# Side-chain swaps in a minibinder against an AraC effector-binding domain

The target was an AraC effector-binding domain-containing protein from Coriobacteriales, possibly represented here by a single domain. Its site spanned helices, strands and loops, mixing hydrophobic and polar residues.

Target sequence: MEYRIIEKGEFRLAGVAARVPMQFEGENPAIAELALSITEAQRAEMHRLMDTEPRRVVNASWNSDTNFQEEAGELTHLIGVPTMAHEAGENLALVEVPALTWAVFPNDGPHPETMQQTTARIYAEWLAEAPYELDGFRMLSFSDVRDDGTAYSEIWVPVHCKA

Starting minibinder, 89 residues: MDDDDDDELREALEDLQELFAAIVANAGDKRLREEFKELFRFLEENSKGNPRMMRRAERIQEDMNHPPAARFIFISRDVERRIFGDDDD

The predicted pose of the binder on its target:
């Protein structure tokens, strides 16, 4: 499967964030509500701040205390933009992302199915054979969704070389 | 007989890894999630004498506790378009 490794220095994410529940079936309504809460002023501020790769509005998640056995718990989800700025207006959160090695998985096709299939192949195929391990639970993604229901997407996961 | 038990545990761990991947691809399938939970419980109950195998199973469950963003961050295409697709015009 197609992937690339990039080294990226410290940067920030400017966006709206919330604790969202672990959910297995269908669209996550807490994430949808977070997305719909973005005001016009916040969107404009995000576009003003967007100045480092990936130059897209991204979804990011981390800091999980979920429990799969109980199908319960929450994680932090952010919708925002990568920035080198040290301040953000319009009540946007500003979150530090440390310098990391990223595995980047581009995919293009029917949305969101192609992205879901790519994620499954990372876990089913890539991790079994690649010289890398996942480096925590921080994950970024974006999708350039087209009118015909397809999207170009990238999945960014932090990794480190196997010992 | 102990060797047969070790082979059974090894096979169960491999099946757990496969279930993890299948759940990532289709988290909404409750049968897969229940199958994972049952198999993990089997490993937990039967791996007391094999801490290496138990740690491998626990790592898989830990990864499941932090599900891949691609499955749990999707919103409807209409909402995503409102946020991403028409912001420049």
């Amino acid at each position: 499967m197609e992937y690339r490794i990039i080294e990226k220095g410290e940067f920030r994410l400017a966006g709206v964030a919330a604790r969202v529940p672990m959910q297995f079936e269908g669209e996550n309504p807490a994430i949808a509500e977070l997305a719909l809460s973005i005001t016009e002023a916040q969107r404009a501020e995000m576009h003003r701040l967007m100045d480092t790769e990936p130059r897209r509005v991204v979804n990011a998640s981390w800091n999980s205390d979920t429990n799969f056995q109980e199908e319960a718990g929450e994680l932090t989800h952010l919708i925002g933009v990568p920035t080198m700025a040290h301040e953000a207006g319009e009540n946007l959160a500003l979150v530090e992302v440390p310098a990391l090695t990223w595995a980047v998985f581009p995919n293009d096709g029917p949305h969101p199915e192609t992205m879901q299939q790519t994620t499954a192949r990372i876990y089913a195929e890539w991790l079994a054979e690649a010289p890398y391990e996942l480096d925590g639970f921080r994950m970024l993604s974006f999708s350039d969704v087209r009118d015909d229901g397809t999207a170009y997407s990238e999945i960014w996961v932090p990794v480190h070389c196997k010992a | 007989m102990d060797d047969d038990d070790d082979d059974e545990l090894r096979e169960a761990l491999e099946d757990l890894q496969e279930l993890f991947a299948a759940i990532v691809a289709n988290a909404g399938d409750k049968r897969l999630r229940e199958e994972f939970k049952e198999l993990f419980r089997f490993l937990e109950e039967n791996s007391k004498g094999n801490p290496r195998m138990m740690r491998r199973a626990e790592r898989i469950q830990e990864d499941m506790n932090h599900p891949p963003a691609a499955r749990f961050i999707f919103i409807s295409r209409d909402v995503e378009r409102r946020i991403f697709g028409d912001d420049d015009d």

The structures and all effects on binding were computed, not measured. Each step was compared with the running best. Swapped residues belong to the binder, and the residues they contact belong to the target.

## Step 1: Asp63→Tyr + Phe72→Asn

In helix 3, Asp63 had no lasting partner, while Phe72 lay against Gln23 and Phe24. The pair was predicted to stabilize the complex and became the running best.

Tyr63 reached Tyr123, Leu127, Leu134 and Phe137, and Asn72 hydrogen-bonded to the backbone of Gln23 and Phe24. Covering a hydrophobic patch and satisfying loop backbone groups could each have helped.

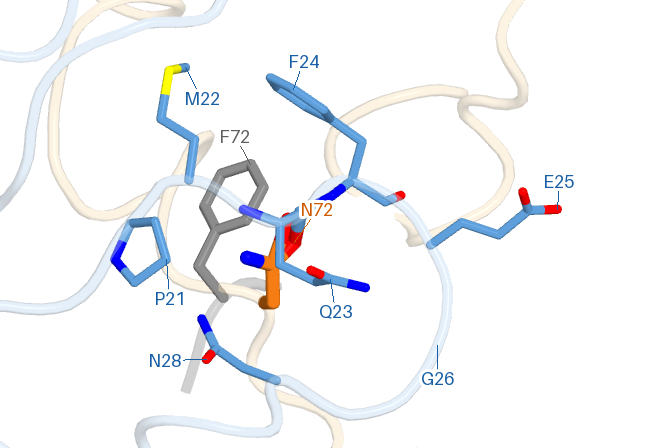
Phe72→Asn beside target Gln23 and Phe24, with the old side chain gray, the new one orange and target residues blue. Each close-up shows one of several predicted models, with close polar atoms joined by dashes; the discussion ignores those that don't recur across predictions.

## Step 2: Lys37→Asn + Pro68→Phe

Lys37, in helix 2, touched Phe68, hydrogen-bonded to Gln69 and formed a salt bridge with Glu71. Pro68, in helix 3, met Tyr123 and Met139. The result was a predicted loss, and both swaps were dropped.

Phe68 of the binder added Thr119 and Phe137 as partners, but Asn37 only rested against Gln69. Either the missing polar bonds or the added bulk may have been responsible.

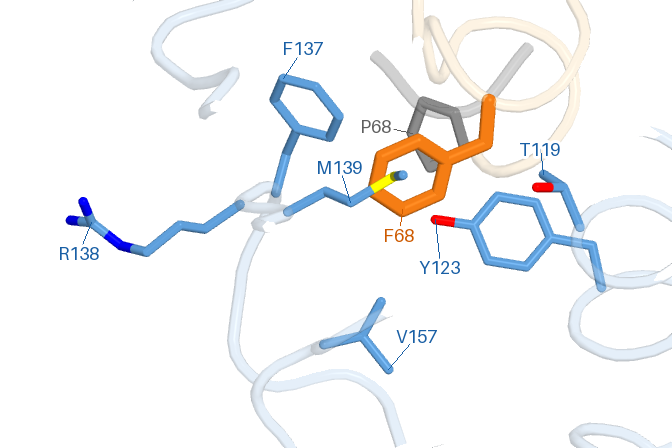
Pro68→Phe near target Thr119, Tyr123, Phe137 and Met139.

## Step 3: Glu80→Ile + Arg82→Tyr

In helix 4, Glu80 grazed His111, Ser143 and Val145, while Arg82 touched Leu36 near the like-charged Arg43. The pair was predicted to be tolerated, without advantage, and was not kept.

Ile80 met Val145, and Tyr82 hydrogen-bonded to Ile38 and Arg43. The contacts did not explain why relieving charge repulsion brought no net gain.

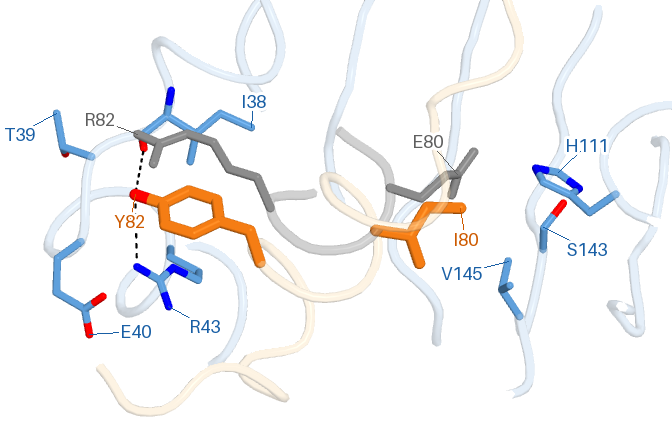
Glu80→Ile and Arg82→Tyr near target Ile38, Arg43 and Val145.

## Step 4: Val24→Ala + Pro68→Leu

Val24, in helix 1, rested on Thr119 and Ala120, and Pro68 on Tyr123 and Met139. This variant was expected to be a weaker binder and was discarded.

Ala24 retained only Ala120, while Leu68 added Thr119 and Ile122. A second loss with a larger residue 68 suggested that proline's compact, rigid ring mattered.

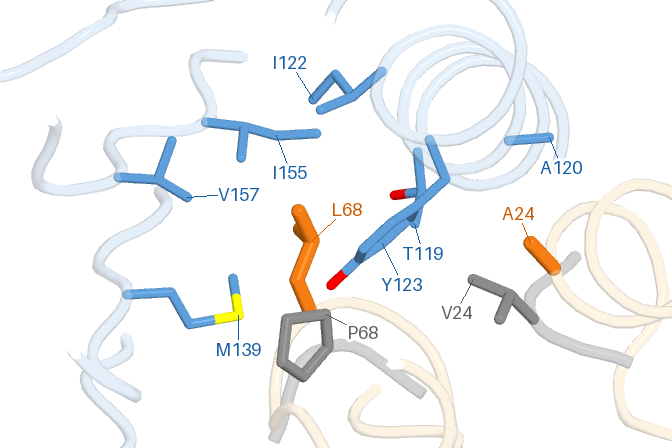
Val24→Ala and Pro68→Leu near target Thr119, Ala120, Ile122 and Tyr123.

## Step 5: Pro67→Val + Glu80→Gln

Pro67, in helix 3, now lay against Ser61, Trp62, Ser64 and Leu75, while Glu80 remained loosely engaged. The swaps gave a predicted gain and were carried forward.

Val67 contacted Tyr123, which binder Pro68 left, suggesting a local shift. Gln80 touched Val145 and bonded to the Ser143 backbone. Unlike glutamate or isoleucine, its amide could donate a hydrogen bond, although neither swap was tested alone.

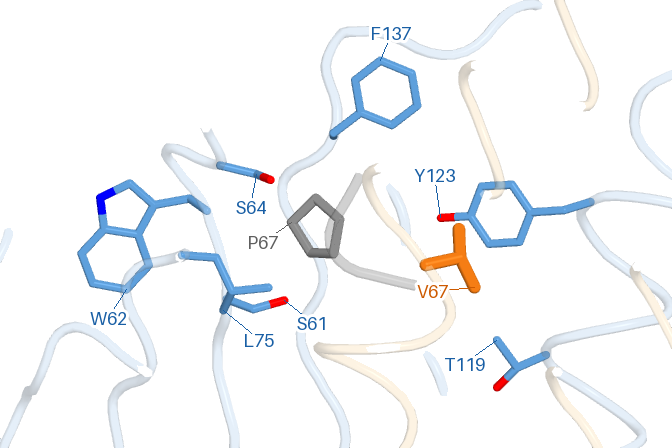
Pro67→Val among target Ser61, Trp62, Leu75 and Tyr123.

## Step 6: Gly28→Val + Phe74→Arg + Arg77→Leu

Of two loop residues, Gly28 brushed Phe24 and Glu25, and Phe74 touched Pro112. Arg77, in helix 4, met Val145 and hydrogen-bonded to the backbone of Arg146 and Asp147. The combination was predicted to destabilize the complex and was rejected.

Val28 touched Glu25, and Arg74 met Pro112 and Gln116, but Leu77 found no stable partner. That disengagement, or the new charge at 74, may have been costly.

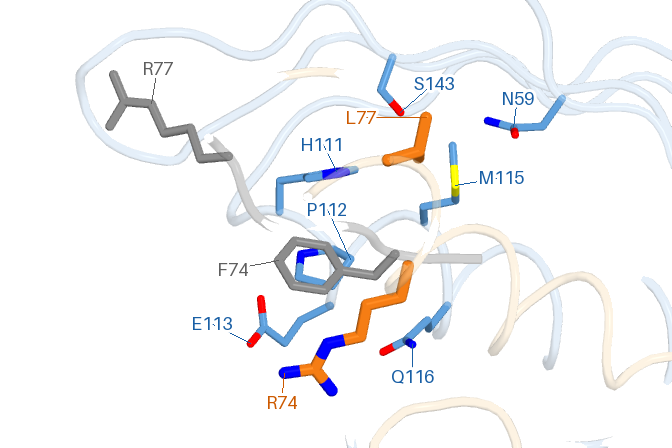
Phe74→Arg and Arg77→Leu near target His111, Pro112 and Gln116.

## Step 7: Val24→Ala + Arg77→Phe + Val79→Thr

Val24 still touched Thr119 and Ala120, Arg77 held Val145, Arg146 and Asp147, and Val79, in helix 4, met Leu36. The variant was superior by the score and became the running best.

Ala24 kept Ala120, Phe77 lay against Val145 and Gly149, and Thr79 hydrogen-bonded to Glu27. A broad ring apparently could replace arginine's bonds where leucine had lost contact. Alanine's presence in this gain also pointed toward Leu68 as the problem in step 4.

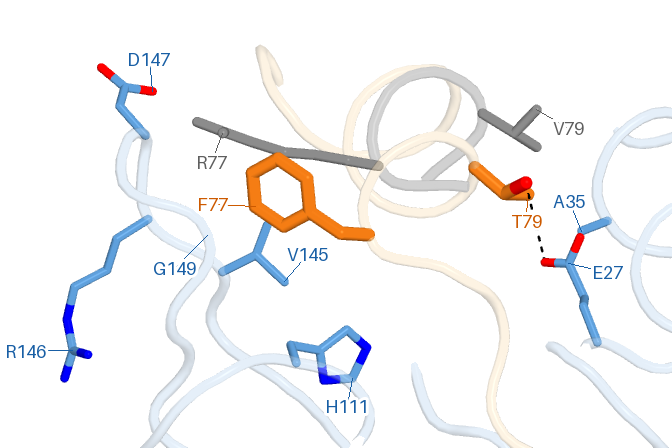
Arg77→Phe and Val79→Thr near target Glu27, Val145 and Gly149.

## Step 8: Ile83→Ala

Ile83, in helix 4, touched Ala35 and Leu36, and its backbone hydrogen-bonded to Arg43. This single swap was predicted to be advantageous and was retained.

Ala83 gave up Leu36 but kept the other contacts, while binder Thr79 gained Ala32. The smaller side chain probably let the helix seat more comfortably.

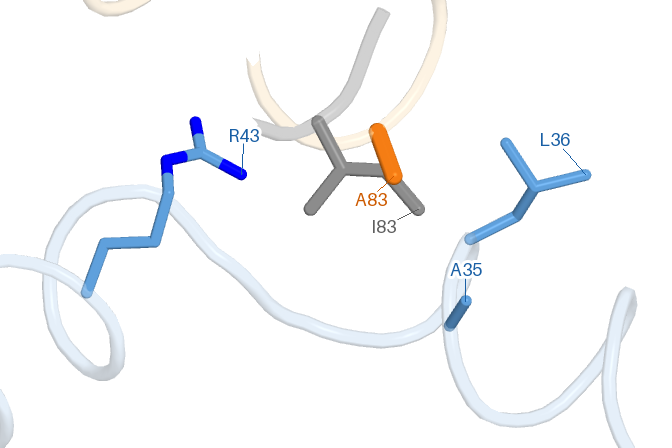
Ile83→Ala beside target Ala35, Leu36 and Arg43.

## Step 9: Phe36→Met + Asn65→Leu + Ile75→Leu

Phe36, in helix 2, rested on Phe68. Asn65, in helix 3, touched Asn67 and hydrogen-bonded to Thr66 and Phe68. The loop residue Ile75 met Ile31, and its backbone bonded to His111. A large predicted loss ruled out this set.

Met36 kept its partner and Leu75 added Ala35, but Leu65 merely leaned on Phe68. Its lost hydrogen bonds were the likeliest cause.

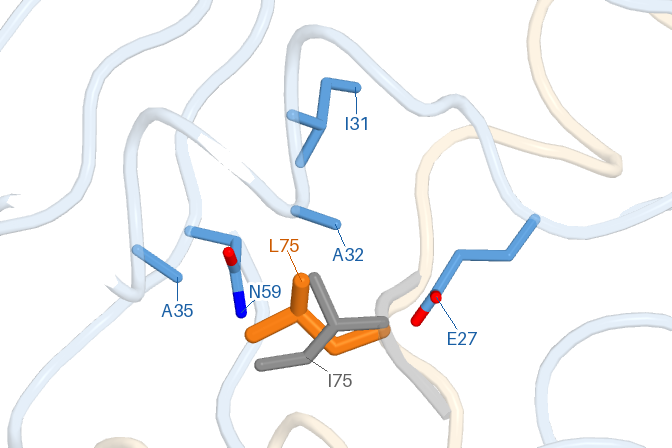
Ile75→Leu near target Ile31, Ala32 and Ala35.

## Step 10: Ala25→Asn + Ala70→Ser

Ala25, in helix 1, skimmed Ala120, and Ala70, in helix 3, touched Phe137. Predicted binding was essentially unchanged, so the running best stood.

Asn25 stayed peripheral, while Ser70 hydrogen-bonded to Tyr123. Exchanging a small hydrophobic contact for a polar one seemed an even trade.

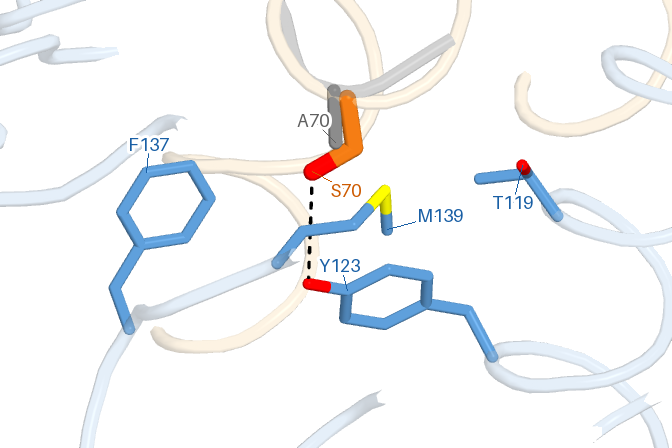
Ala70→Ser near target Tyr123 and Phe137.

## Step 11: Arg71→Lys + Ile75→Met

Arg71, in helix 3, lay against Gln116, and Ile75 against Ile31. The pair was predicted to be neutral and was not adopted.

Lys71 bonded to Gln116 through its backbone and also reached Thr119 and Ala120. Met75 exchanged Ile31 for Ala35 and Ile79, keeping the His111 bond. Both swaps preserved the original chemical character, which may explain the tolerance.

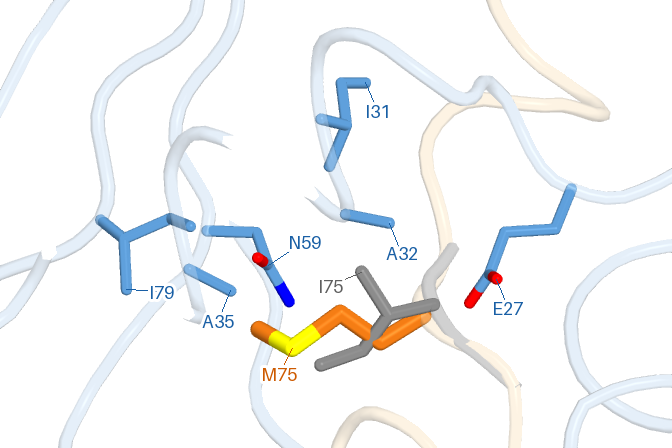
Ile75→Met near target Ile31, Ala35 and Ile79.

## Step 12: Met1→Gly + Asn26→Asp + Arg71→Lys

The loop residues Met1 and Asn26 had no persistent contacts, while Arg71 touched Gln116. The variant was about level by the score and was set aside.

Gly1 and Asp26 remained unengaged, and Lys71 repeated its step 11 contacts. Lysine and arginine thus appeared interchangeable here.

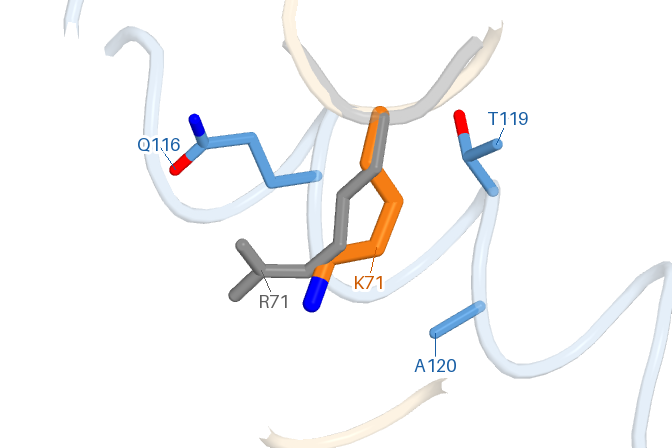
Arg71→Lys beside target Gln116, Thr119 and Ala120.

## Step 13: Gln61→Ser + Asn65→Leu + Arg71→His

Along helix 3, Gln61 hydrogen-bonded to Gln69, Asn65 bonded to Thr66 and Phe68, and Arg71 touched Gln116. The swaps were predicted to be severely damaging and were discarded.

Ser61 lost contact, Leu65 only brushed the loop, and His71 had just a backbone bond to Gln116. A second large loss involving Leu65 suggested that this loop needed polar partners.

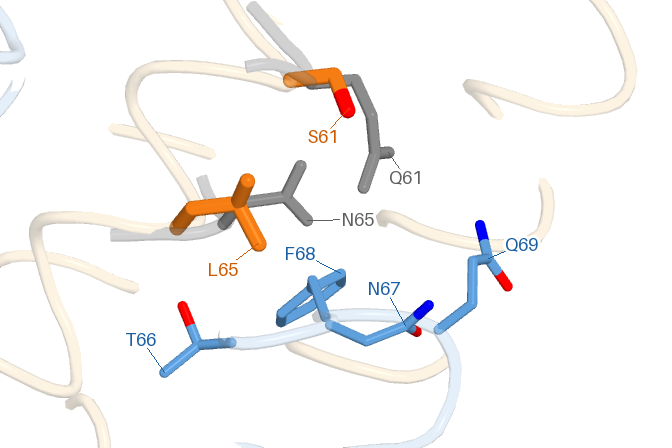
Gln61→Ser and Asn65→Leu beside target Thr66, Asn67, Phe68 and Gln69.

## Step 14: Phe74→Asn + Ile75→Val + Thr79→Tyr

Phe74 now lay against Met115, Gln116 and Met139. Ile75 engaged Ile31 and His111, while Thr79 bonded to Glu27 and touched Ala32. The variant was expected to be a much weaker binder and was rejected.

Asn74 and Val75 made only glancing contacts, and Tyr79 met Ile79. Binder Ser76 also lost its backbone bond to Glu27. The segment had probably surrendered both hydrophobic and polar anchors.

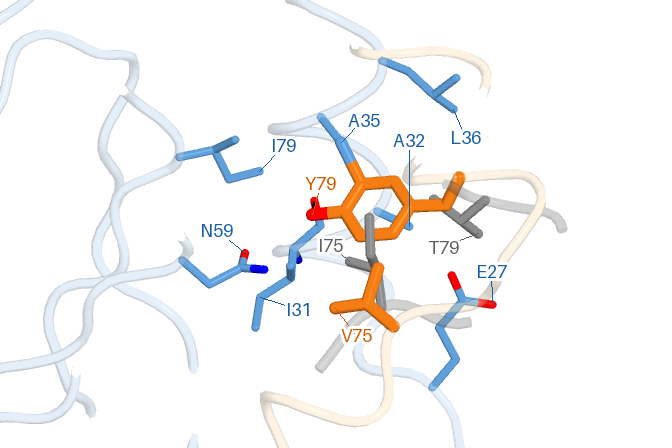
Ile75→Val and Thr79→Tyr near target Glu27, Ile31 and Ile79.

## Step 15: Pro68→His

Pro68 by now rested against Phe24 and Phe68 of the target. The swap was inferior by the score and was dropped.

His68 kept both partners, but binder Ile23 lost Phe68, and binder Ala27 and Arg33 lost Phe24. As with phenylalanine and leucine, a larger replacement apparently disturbed neighboring contacts.

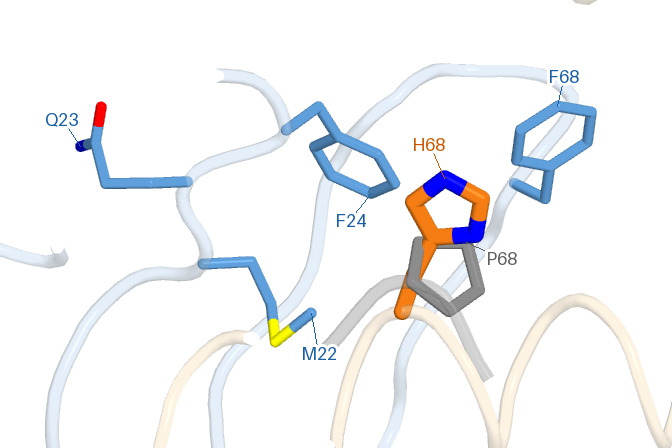
Pro68→His beside target Phe24 and Phe68.

## What this target wants from a binder

The overall best design came from step 8 and was predicted to be far superior to the start, with a confidently modelled interface. It carried Val24→Ala + Asp63→Tyr + Pro67→Val + Phe72→Asn + Arg77→Phe + Val79→Thr + Glu80→Gln + Ile83→Ala.

Final sequence: MDDDDDDELREALEDLQELFAAIAANAGDKRLREEFKELFRFLEENSKGNPRMMRRAERIQEYMNHVPAARNIFISFDTQRRAFGDDDD

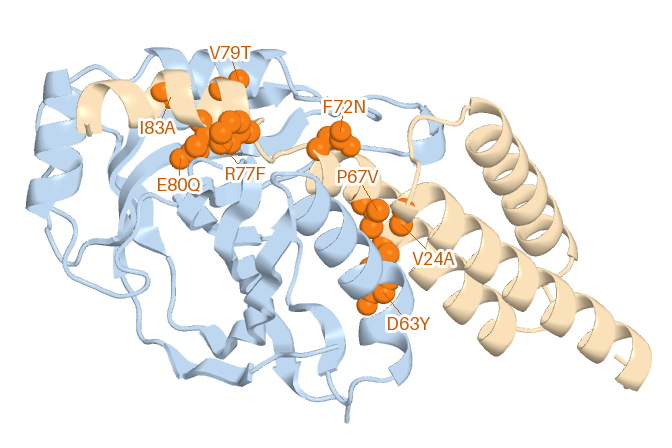
The final complex, with the target pale blue, the binder pale orange and side chains differing from the start as orange spheres.

The predictions favored binder aromatics on hydrophobic patches: Tyr63 against Tyr123, Leu127 and Leu134, Phe74 against Met115 and Met139, and Phe77 against Val145. Valine at 67 and isoleucine or methionine at 75 supplied further nonpolar contact.

Target loops were best served by polar binder residues: Gln61 and Asn65 along Thr66 to Gln69, Lys37 at Glu71, Asn72 along Gln23 to Gly26, and Thr79 at Glu27. Glutamine suited position 80, and either arginine or lysine suited 71.

Most of these preferences came from combined swaps, and only alanine at 83 and proline at 68 were supported by single ones. The predictions argued against enlarging 68, restoring isoleucine at 83, placing leucine at 65 or making 74 polar.